# Editing a nanobody against SinR, step by step

Target, the HTH-type transcriptional regulator SinR from Clostridia (possibly one domain of it): MVGEALRLLRIFNGYKSAELAEKLGISQSYVSEIENNKKQPTMDILDKYASVFEMKKSTLLLFAEALENDVEAQNDKKQKVALAGMKLLKILERVGKFEDE

Starting binder, a nanobody numbered straight along its chain: QVQLVESGGGLVQAGGSLRLSCAASGYTFDYPIMGWFRQAPGKEREGVAAMNTNNGNTLYADSVKGRFTISRDKGKNTVYLQMDSLKPEDTATYYCAAMRYIFAPPSLHQWGQGTQVTVSS

The structures here are computed models, and whether an edit strengthens, weakens or preserves binding was also judged by calculation, not by experiment.

## 1. N57L and L108H

Q: Two edits go into the starting design together: N57L in CDR2 and L108H in CDR3. What happens to computed binding?

A: It goes up, and the pair is carried forward. The binder's Asn57 packed on the target's Phe12; Leu57 packs on both Ile11 and Phe12. Leu108 had only slight contact with the target's Glu54, while His108 hydrogen-bonds to it. A greasy side chain on a greasy patch and a polar one beside an acid both make sense, but the edits came together, so neither can be credited alone.

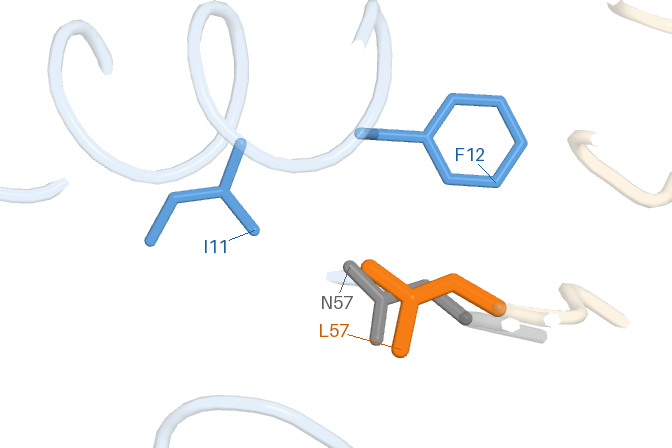
Close-up of N57L, with the old side chain in gray, the new one in orange and the target's Ile11 and Phe12 in blue. The close-ups each come from a single predicted structure, whose polar contacts are dashed; a bond that most other predictions lack is treated as absent in the text.

## 2. Y101T

Q: The best design so far now carries Leu57 and His108. In CDR3, Y101T swaps a large aromatic for a small polar residue. Does this help or hurt?

A: It is expected to hurt, and the edit is dropped. Tyr101 hydrogen-bonds to the target's Tyr15 and packs on Tyr15, Phe53 and Glu54. Thr101 packs on Asn13 and Phe53 and hydrogen-bonds to the backbone of Phe53, but loses Tyr15 and Glu54. The binder's Ile33 and Asn52 also stop packing on Phe12. Threonine is probably too small to replace the broad tyrosine ring.

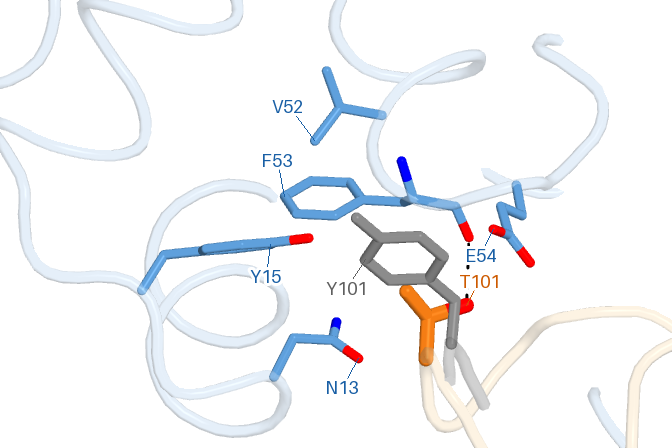
Close-up of Y101T, with the target's Asn13, Tyr15, Val52, Phe53 and Glu54.

## 3. N52I

Q: In CDR2, N52I replaces a polar side chain with a greasy, branched one. Which way does computed binding go?

A: Up, by a large margin, and Ile52 joins the best design so far. Asn52 both packed on the target's Phe12 and hydrogen-bonded to its backbone; Ile52 keeps only the packing. A likely reason is that a nonpolar side chain suits the aromatic Phe12 better. The surroundings change too. The binder's Asn54 now packs on Gly14 and Asp62 on Met86, while Ile33 and Ile102 no longer pack on Phe12, Leu59 leaves Leu89, and Arg100 comes near the like-charged Lys23.

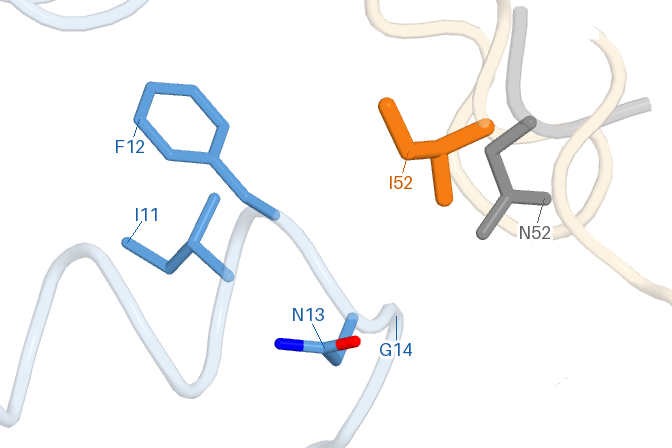
Close-up of N52I, with the target's Ile11, Phe12, Asn13 and Gly14.

## 4. I33V and A104S

Q: I33V trims a greasy side chain in CDR1, and A104S adds a hydroxyl in CDR3. What do the two edits do together?

A: The pair is predicted to bind far worse, so the best design so far stands. On paper the contacts look no poorer: Ser104 gains a hydrogen bond to the target's Glu54, and the binder's Tyr101 now packs on Asn13. Ile33 had only light contact with Phe12 and Asn13, and Val33 keeps just a trace with Phe12. These contacts don't explain so large a drop, and the step can't say which edit causes it.

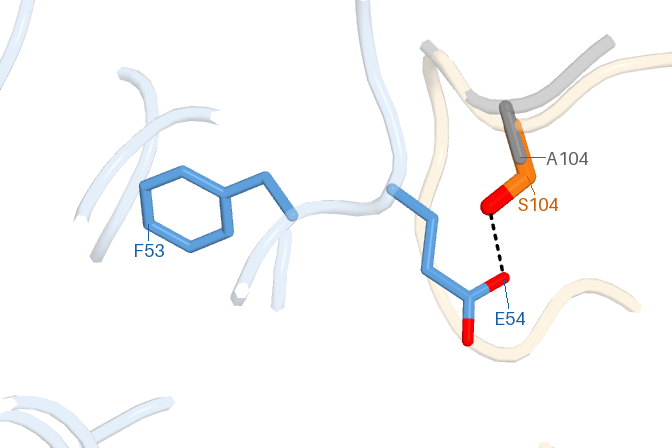
Close-up of A104S, with the target's Phe53 and Glu54.

## 5. S107E

Q: S107E puts a longer, negatively charged side chain near the end of CDR3. Is it tolerated?

A: Not in the computation: binding is predicted to be far worse, and Ser107 stays. Ser107 hydrogen-bonds to the target's Glu99 through both its backbone and its side chain. With Glu107, the model no longer settles on a reliable way of docking. Placing one acid against another probably creates repulsion.

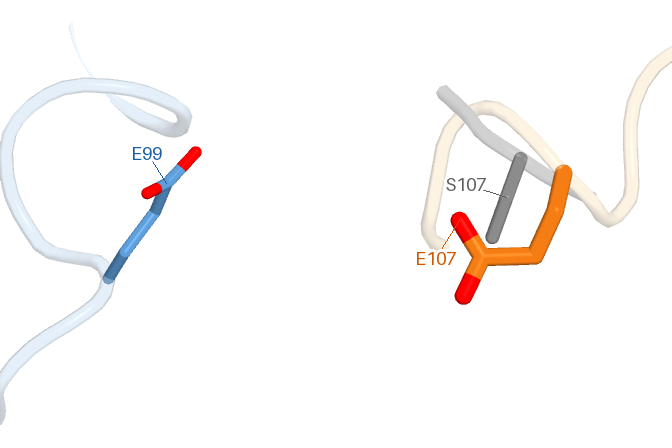
Close-up of S107E, with the target's Glu99.

## 6. L59Y

Q: In CDR2, L59Y exchanges a compact greasy side chain for a larger aromatic one with a hydroxyl. Does the extra size pay off?

A: No, computed binding drops sharply and Leu59 is kept. Leu59 packs on the target's Phe12 and Gly85. For Tyr59 there is no dependable binding pose from which to read new contacts. The bulkier, more polar ring may simply not fit where leucine does.

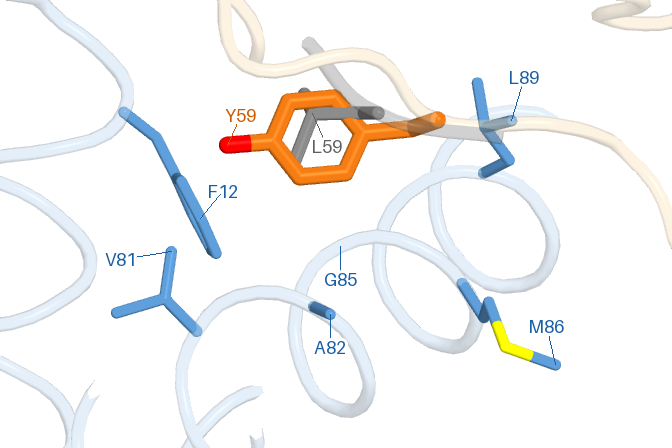
Close-up of L59Y, with the target's Phe12, Val81, Ala82, Gly85, Met86 and Leu89.

## 7. S107P

Q: Position 107 comes up again, this time with S107P, which brings in a rigid, nonpolar residue. How does it fare?

A: It is expected to hurt badly, and the best design so far is unchanged. Again the starting point is Ser107, held to the target's Glu99 by backbone and side-chain hydrogen bonds, and again the edited complex has no trustworthy pose. Proline has no polar side chain to offer Glu99, which is a plausible part of the loss.

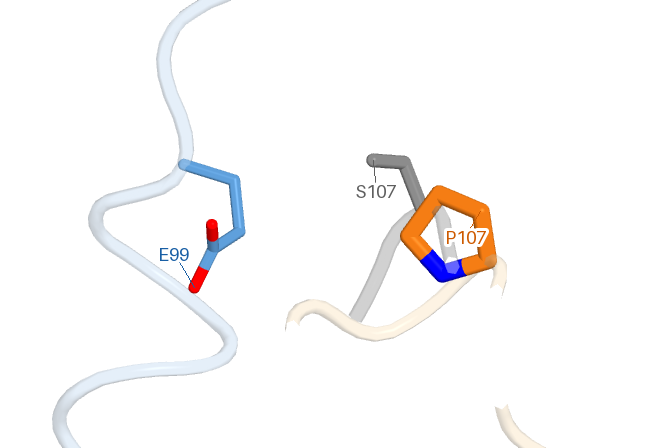
Close-up of S107P, with the target's Glu99.

## 8. N55G and L57M

Q: Two CDR2 edits arrive together: N55G removes a side chain, and L57M trades one greasy residue for another. What is the result?

A: The double edit is predicted to bind much worse and is set aside. Asn55 uses its side chain to hydrogen-bond to the backbone of the target's Ile11, and glycine has no side chain to do so. Leu57 packs on Phe12 and Val81, a role methionine might have filled. The model finds no convincing pose for the pair, so the blame can't be divided between them.

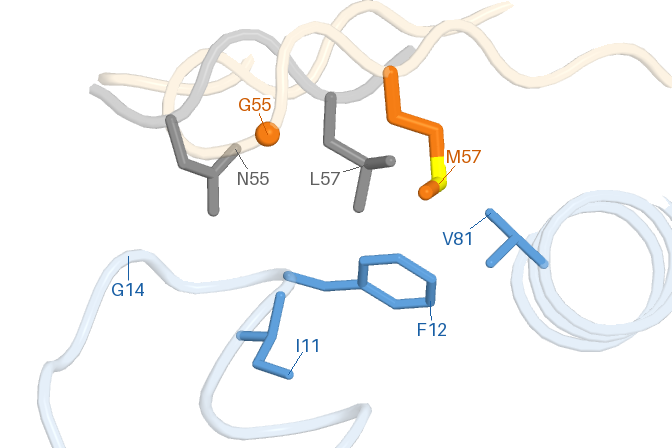
Close-up of L57M and N55G, with the target's Ile11, Phe12, Gly14 and Val81.

## 9. Y101F and I102H

Q: Next, neighboring CDR3 residues change: Y101F removes a hydroxyl, and I102H turns a greasy side chain polar. Where does that leave the binder?

A: Far worse off by computed binding, so both edits are dropped. The whole binder shifts on the target. Tyr101 loses its hydrogen bond to Tyr15, and Phe101 packs instead on Asn13, Met55, Leu88 and Leu92. Ile102 had a backbone hydrogen bond to Asn13 and packed on Leu88; His102 moves to Glu54, packing on it and pairing backbone to backbone.

Elsewhere, the binder's Arg45 forms a salt bridge with Glu93, Phe37 trades Leu92 for Glu93, and Ala50 packs on Leu89, while Asn54 leaves Gly14 and Leu57 leaves Val81. The new contacts evidently don't make up for the old arrangement, though which edit drives the shift is unknown.

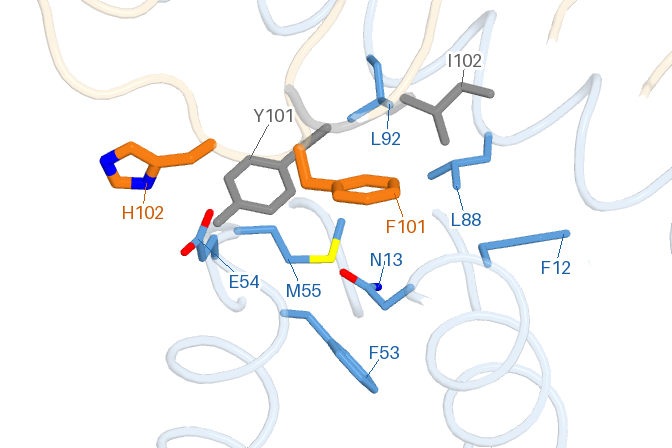
Close-up of Y101F and I102H, the old binder laid onto the new pose, with the target's Phe12, Asn13, Phe53, Glu54, Met55, Leu88 and Leu92.

## 10. F103Y

Q: F103Y adds a single hydroxyl to an aromatic side chain in CDR3. Does so small an edit matter?

A: Greatly: computed binding goes far down, and Phe103 remains. It packs among the target's Leu9, Met55, Thr59, Phe63, Leu88, Ile91 and Leu92, a mostly greasy pocket. The tyrosine version yields no pose that can be relied on. A polar hydroxyl is probably unwelcome there.

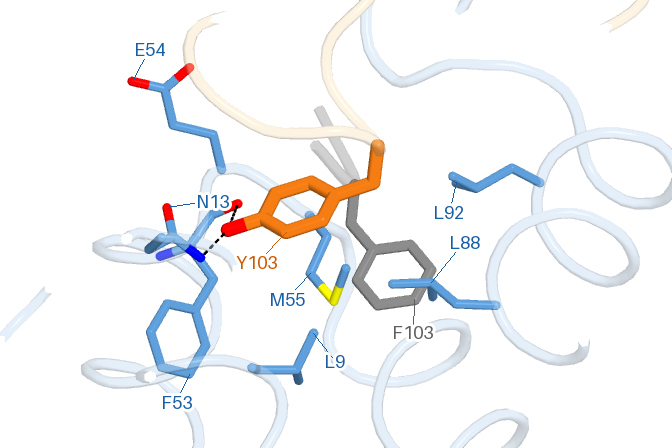
Close-up of F103Y, with the target's Leu9, Asn13, Phe53, Glu54, Met55, Leu88 and Leu92.

## 11. F103L

Q: At the same position, F103L keeps the side chain greasy but makes it smaller and removes the ring. Better or worse?

A: Better, according to the prediction, and Leu103 enters the best design so far. It packs on the target's Met55, Thr59, Phe63 and Leu88, giving up Leu9, Ile91 and Leu92. Elsewhere, the binder's Leu59 now packs on Leu89 and Ala104 on Glu54. Fewer contacts at the edited residue don't by themselves explain a gain; a smaller greasy side chain may just fit more comfortably.

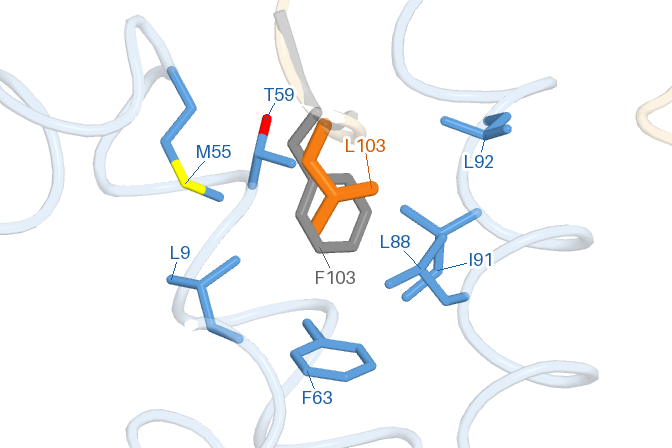
Close-up of F103L, with the target's Leu9, Met55, Thr59, Phe63, Leu88, Ile91 and Leu92.

## 12. I102Y

Q: I102Y places a large aromatic next to Leu103 in CDR3. Can the interface take it?

A: It seems not, since binding is predicted to be far worse, and Ile102 stays. Ile102 packs on the target's Leu88, and its backbone hydrogen-bonds to Asn13. With Tyr102 the modelled docking becomes unreliable. The larger, more polar side chain is likely a poor match for isoleucine's place.

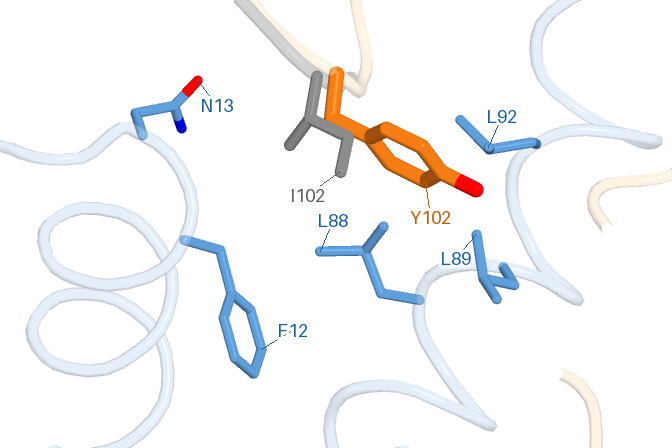
Close-up of I102Y, the variant laid onto the earlier design's pose, with the target's Phe12, Asn13, Leu88, Leu89 and Leu92.

## 13. L103E

Q: L103E puts a negative charge where the leucine sits. What does the computation say?

A: It is expected to hurt severely, and the edit is rejected. Leu103 packs on the target's Met55, Thr59, Phe63 and Leu88, and for Glu103 no steady pose emerges. A charged side chain is a poor partner for such largely nonpolar surroundings, which probably accounts for much of the loss.

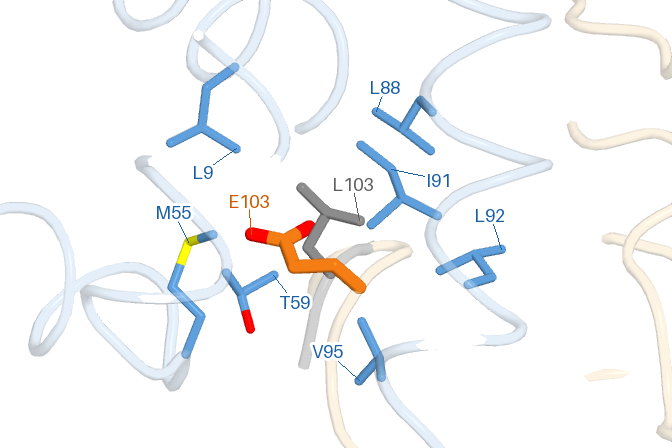
Close-up of L103E, the variant laid onto the earlier design's pose, with the target's Leu9, Met55, Thr59, Leu88, Ile91, Leu92 and Val95.

## 14. I52N

Q: I52N restores the starting design's asparagine in CDR2, now alongside the other edits carried forward. Does it still matter?

A: Very much: computed binding falls steeply, and Ile52 is retained. Asn52 regains its hydrogen bond to the backbone of the target's Phe12 but no longer packs on that residue. The binder also gains salt bridges, Glu44 with Lys97 and Arg100 with Glu54. Meanwhile Asn54 loses its hydrogen bond and packing at Gly14, and Leu57 moves from Val81 to Ile11. As in step 3, greasy contact with Phe12 appears to be worth more than the hydrogen bond.

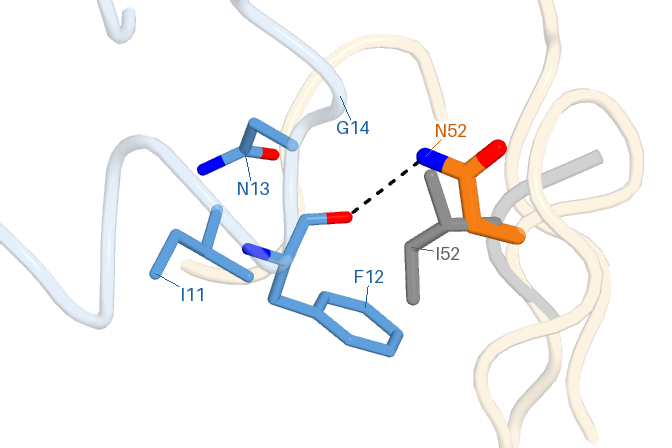
Close-up of I52N, with the target's Ile11, Phe12, Asn13 and Gly14.

## 15. P106G

Q: P106G replaces a rigid CDR3 residue with the smallest and most flexible one. What follows?

A: A much worse predicted binder, so Pro106 is kept. Pro106 packs on the target's Val95 and Gly96, whereas Gly106 makes no lasting contact. Losses spread: Ile33 no longer packs on Asn13, Asn54 drops its hydrogen bond to Gly14's backbone, and Leu103 leaves Thr59. Without a side chain, glycine has little to pack with.

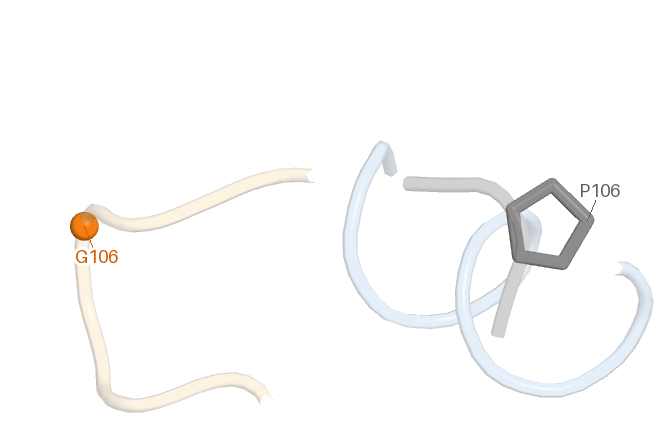
Close-up of P106G, the old binder laid onto the new pose, with no target residue near enough to be drawn.

## 16. R100L

Q: R100L removes a positive charge at the start of the CDR3 contact region. Is the charge needed?

A: The prediction suggests so: binding is modelled as far worse, and Arg100 stays. Yet Arg100 has only faint contact with the target's Asn13 and Glu54, and Leu100 gives no pose worth interpreting. Losing a positive charge near an acid may contribute, but such light contacts don't really explain the size of the drop.

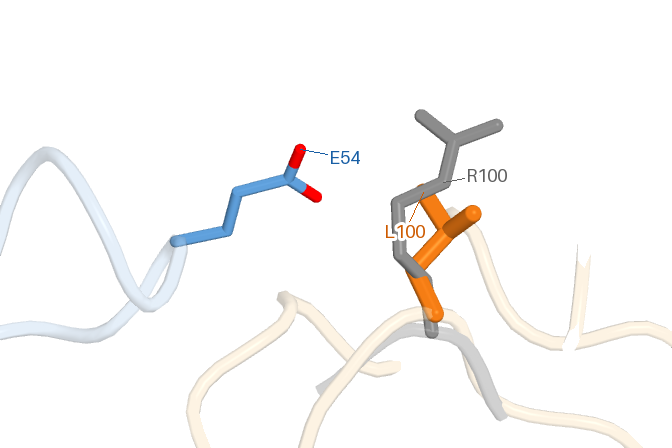
Close-up of R100L, the variant laid onto the earlier design's pose, with the target's Glu54.

## 17. I33V and S107T

Q: I33V returns, now paired with S107T, which keeps a hydroxyl but adds bulk. How does the pair do?

A: It is predicted to bind far worse, and neither edit is kept. Thr107 makes no stable contact, so both of Ser107's hydrogen bonds to the target's Glu99 vanish. Ile33 packed on Asn13; Val33 only skims Phe12 and Asn13, although Tyr101 now packs on Asn13. Losing the hold on Glu99 is a plausible cause, but the shared step leaves each edit's part open.

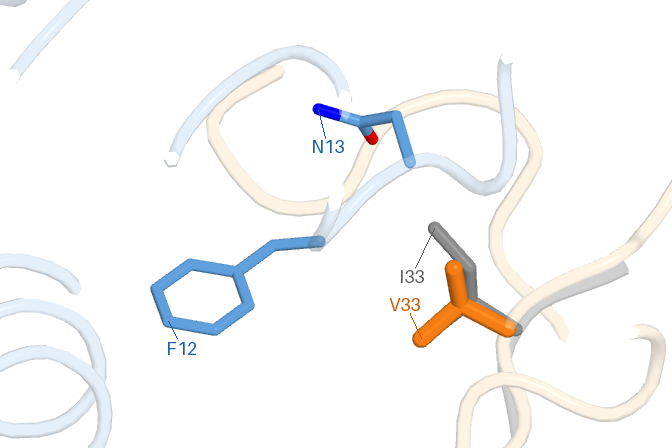
Close-up of I33V, with the target's Phe12 and Asn13.

## The overall best

Q: Which design ends up on top?

A: The one reached at step 11, carrying N57L, L108H, N52I and F103L. It is predicted to bind far better than the starting design, with a confident modelled interface.

Final design: QVQLVESGGGLVQAGGSLRLSCAASGYTFDYPIMGWFRQAPGKEREGVAAMITNNGLTLYADSVKGRFTISRDKGKNTVYLQMDSLKPEDTATYYCAAMRYILAPPSHHQWGQGTQVTVSS

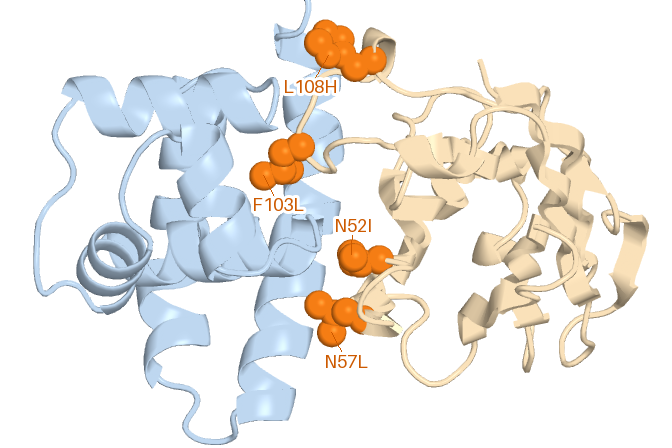
The whole final complex, with the target in pale blue, the binder in pale orange and the side chains that differ from the start as orange spheres.

## What this target wants from a binder

Q: What do the predictions favor?

A: They favor compact greasy side chains against the target's helices. Ile52 on Phe12 is the clearest case, since asparagine there scores worse in both directions of the swap. Position 103 wants a nonpolar residue among Met55, Thr59, Phe63 and Leu88: leucine beats phenylalanine, while tyrosine and glutamate fail. Leu59 and Ile102 also look best left greasy and free of extra bulk, though histidine at 102 was tried only alongside Y101F.

Around this core, polar contacts appear to matter. Tyr101 reaches Tyr15, Phe53 and Glu54, and threonine is a poor substitute. Ser107 holds Glu99, and glutamate and proline both fail there; threonine did too, but only in a pair. Pro106 is favored over glycine, and Arg100 over leucine for reasons the contacts leave unclear.

Leu57, His108, Asn55, Ile33 and Ala104 have plausible roles, but their edits came only in pairs, so those lessons stay tentative. What to avoid, by these predictions, is charge or added polarity in the greasy pocket, another acid beside Glu99, and trading a good greasy contact for a lone hydrogen bond.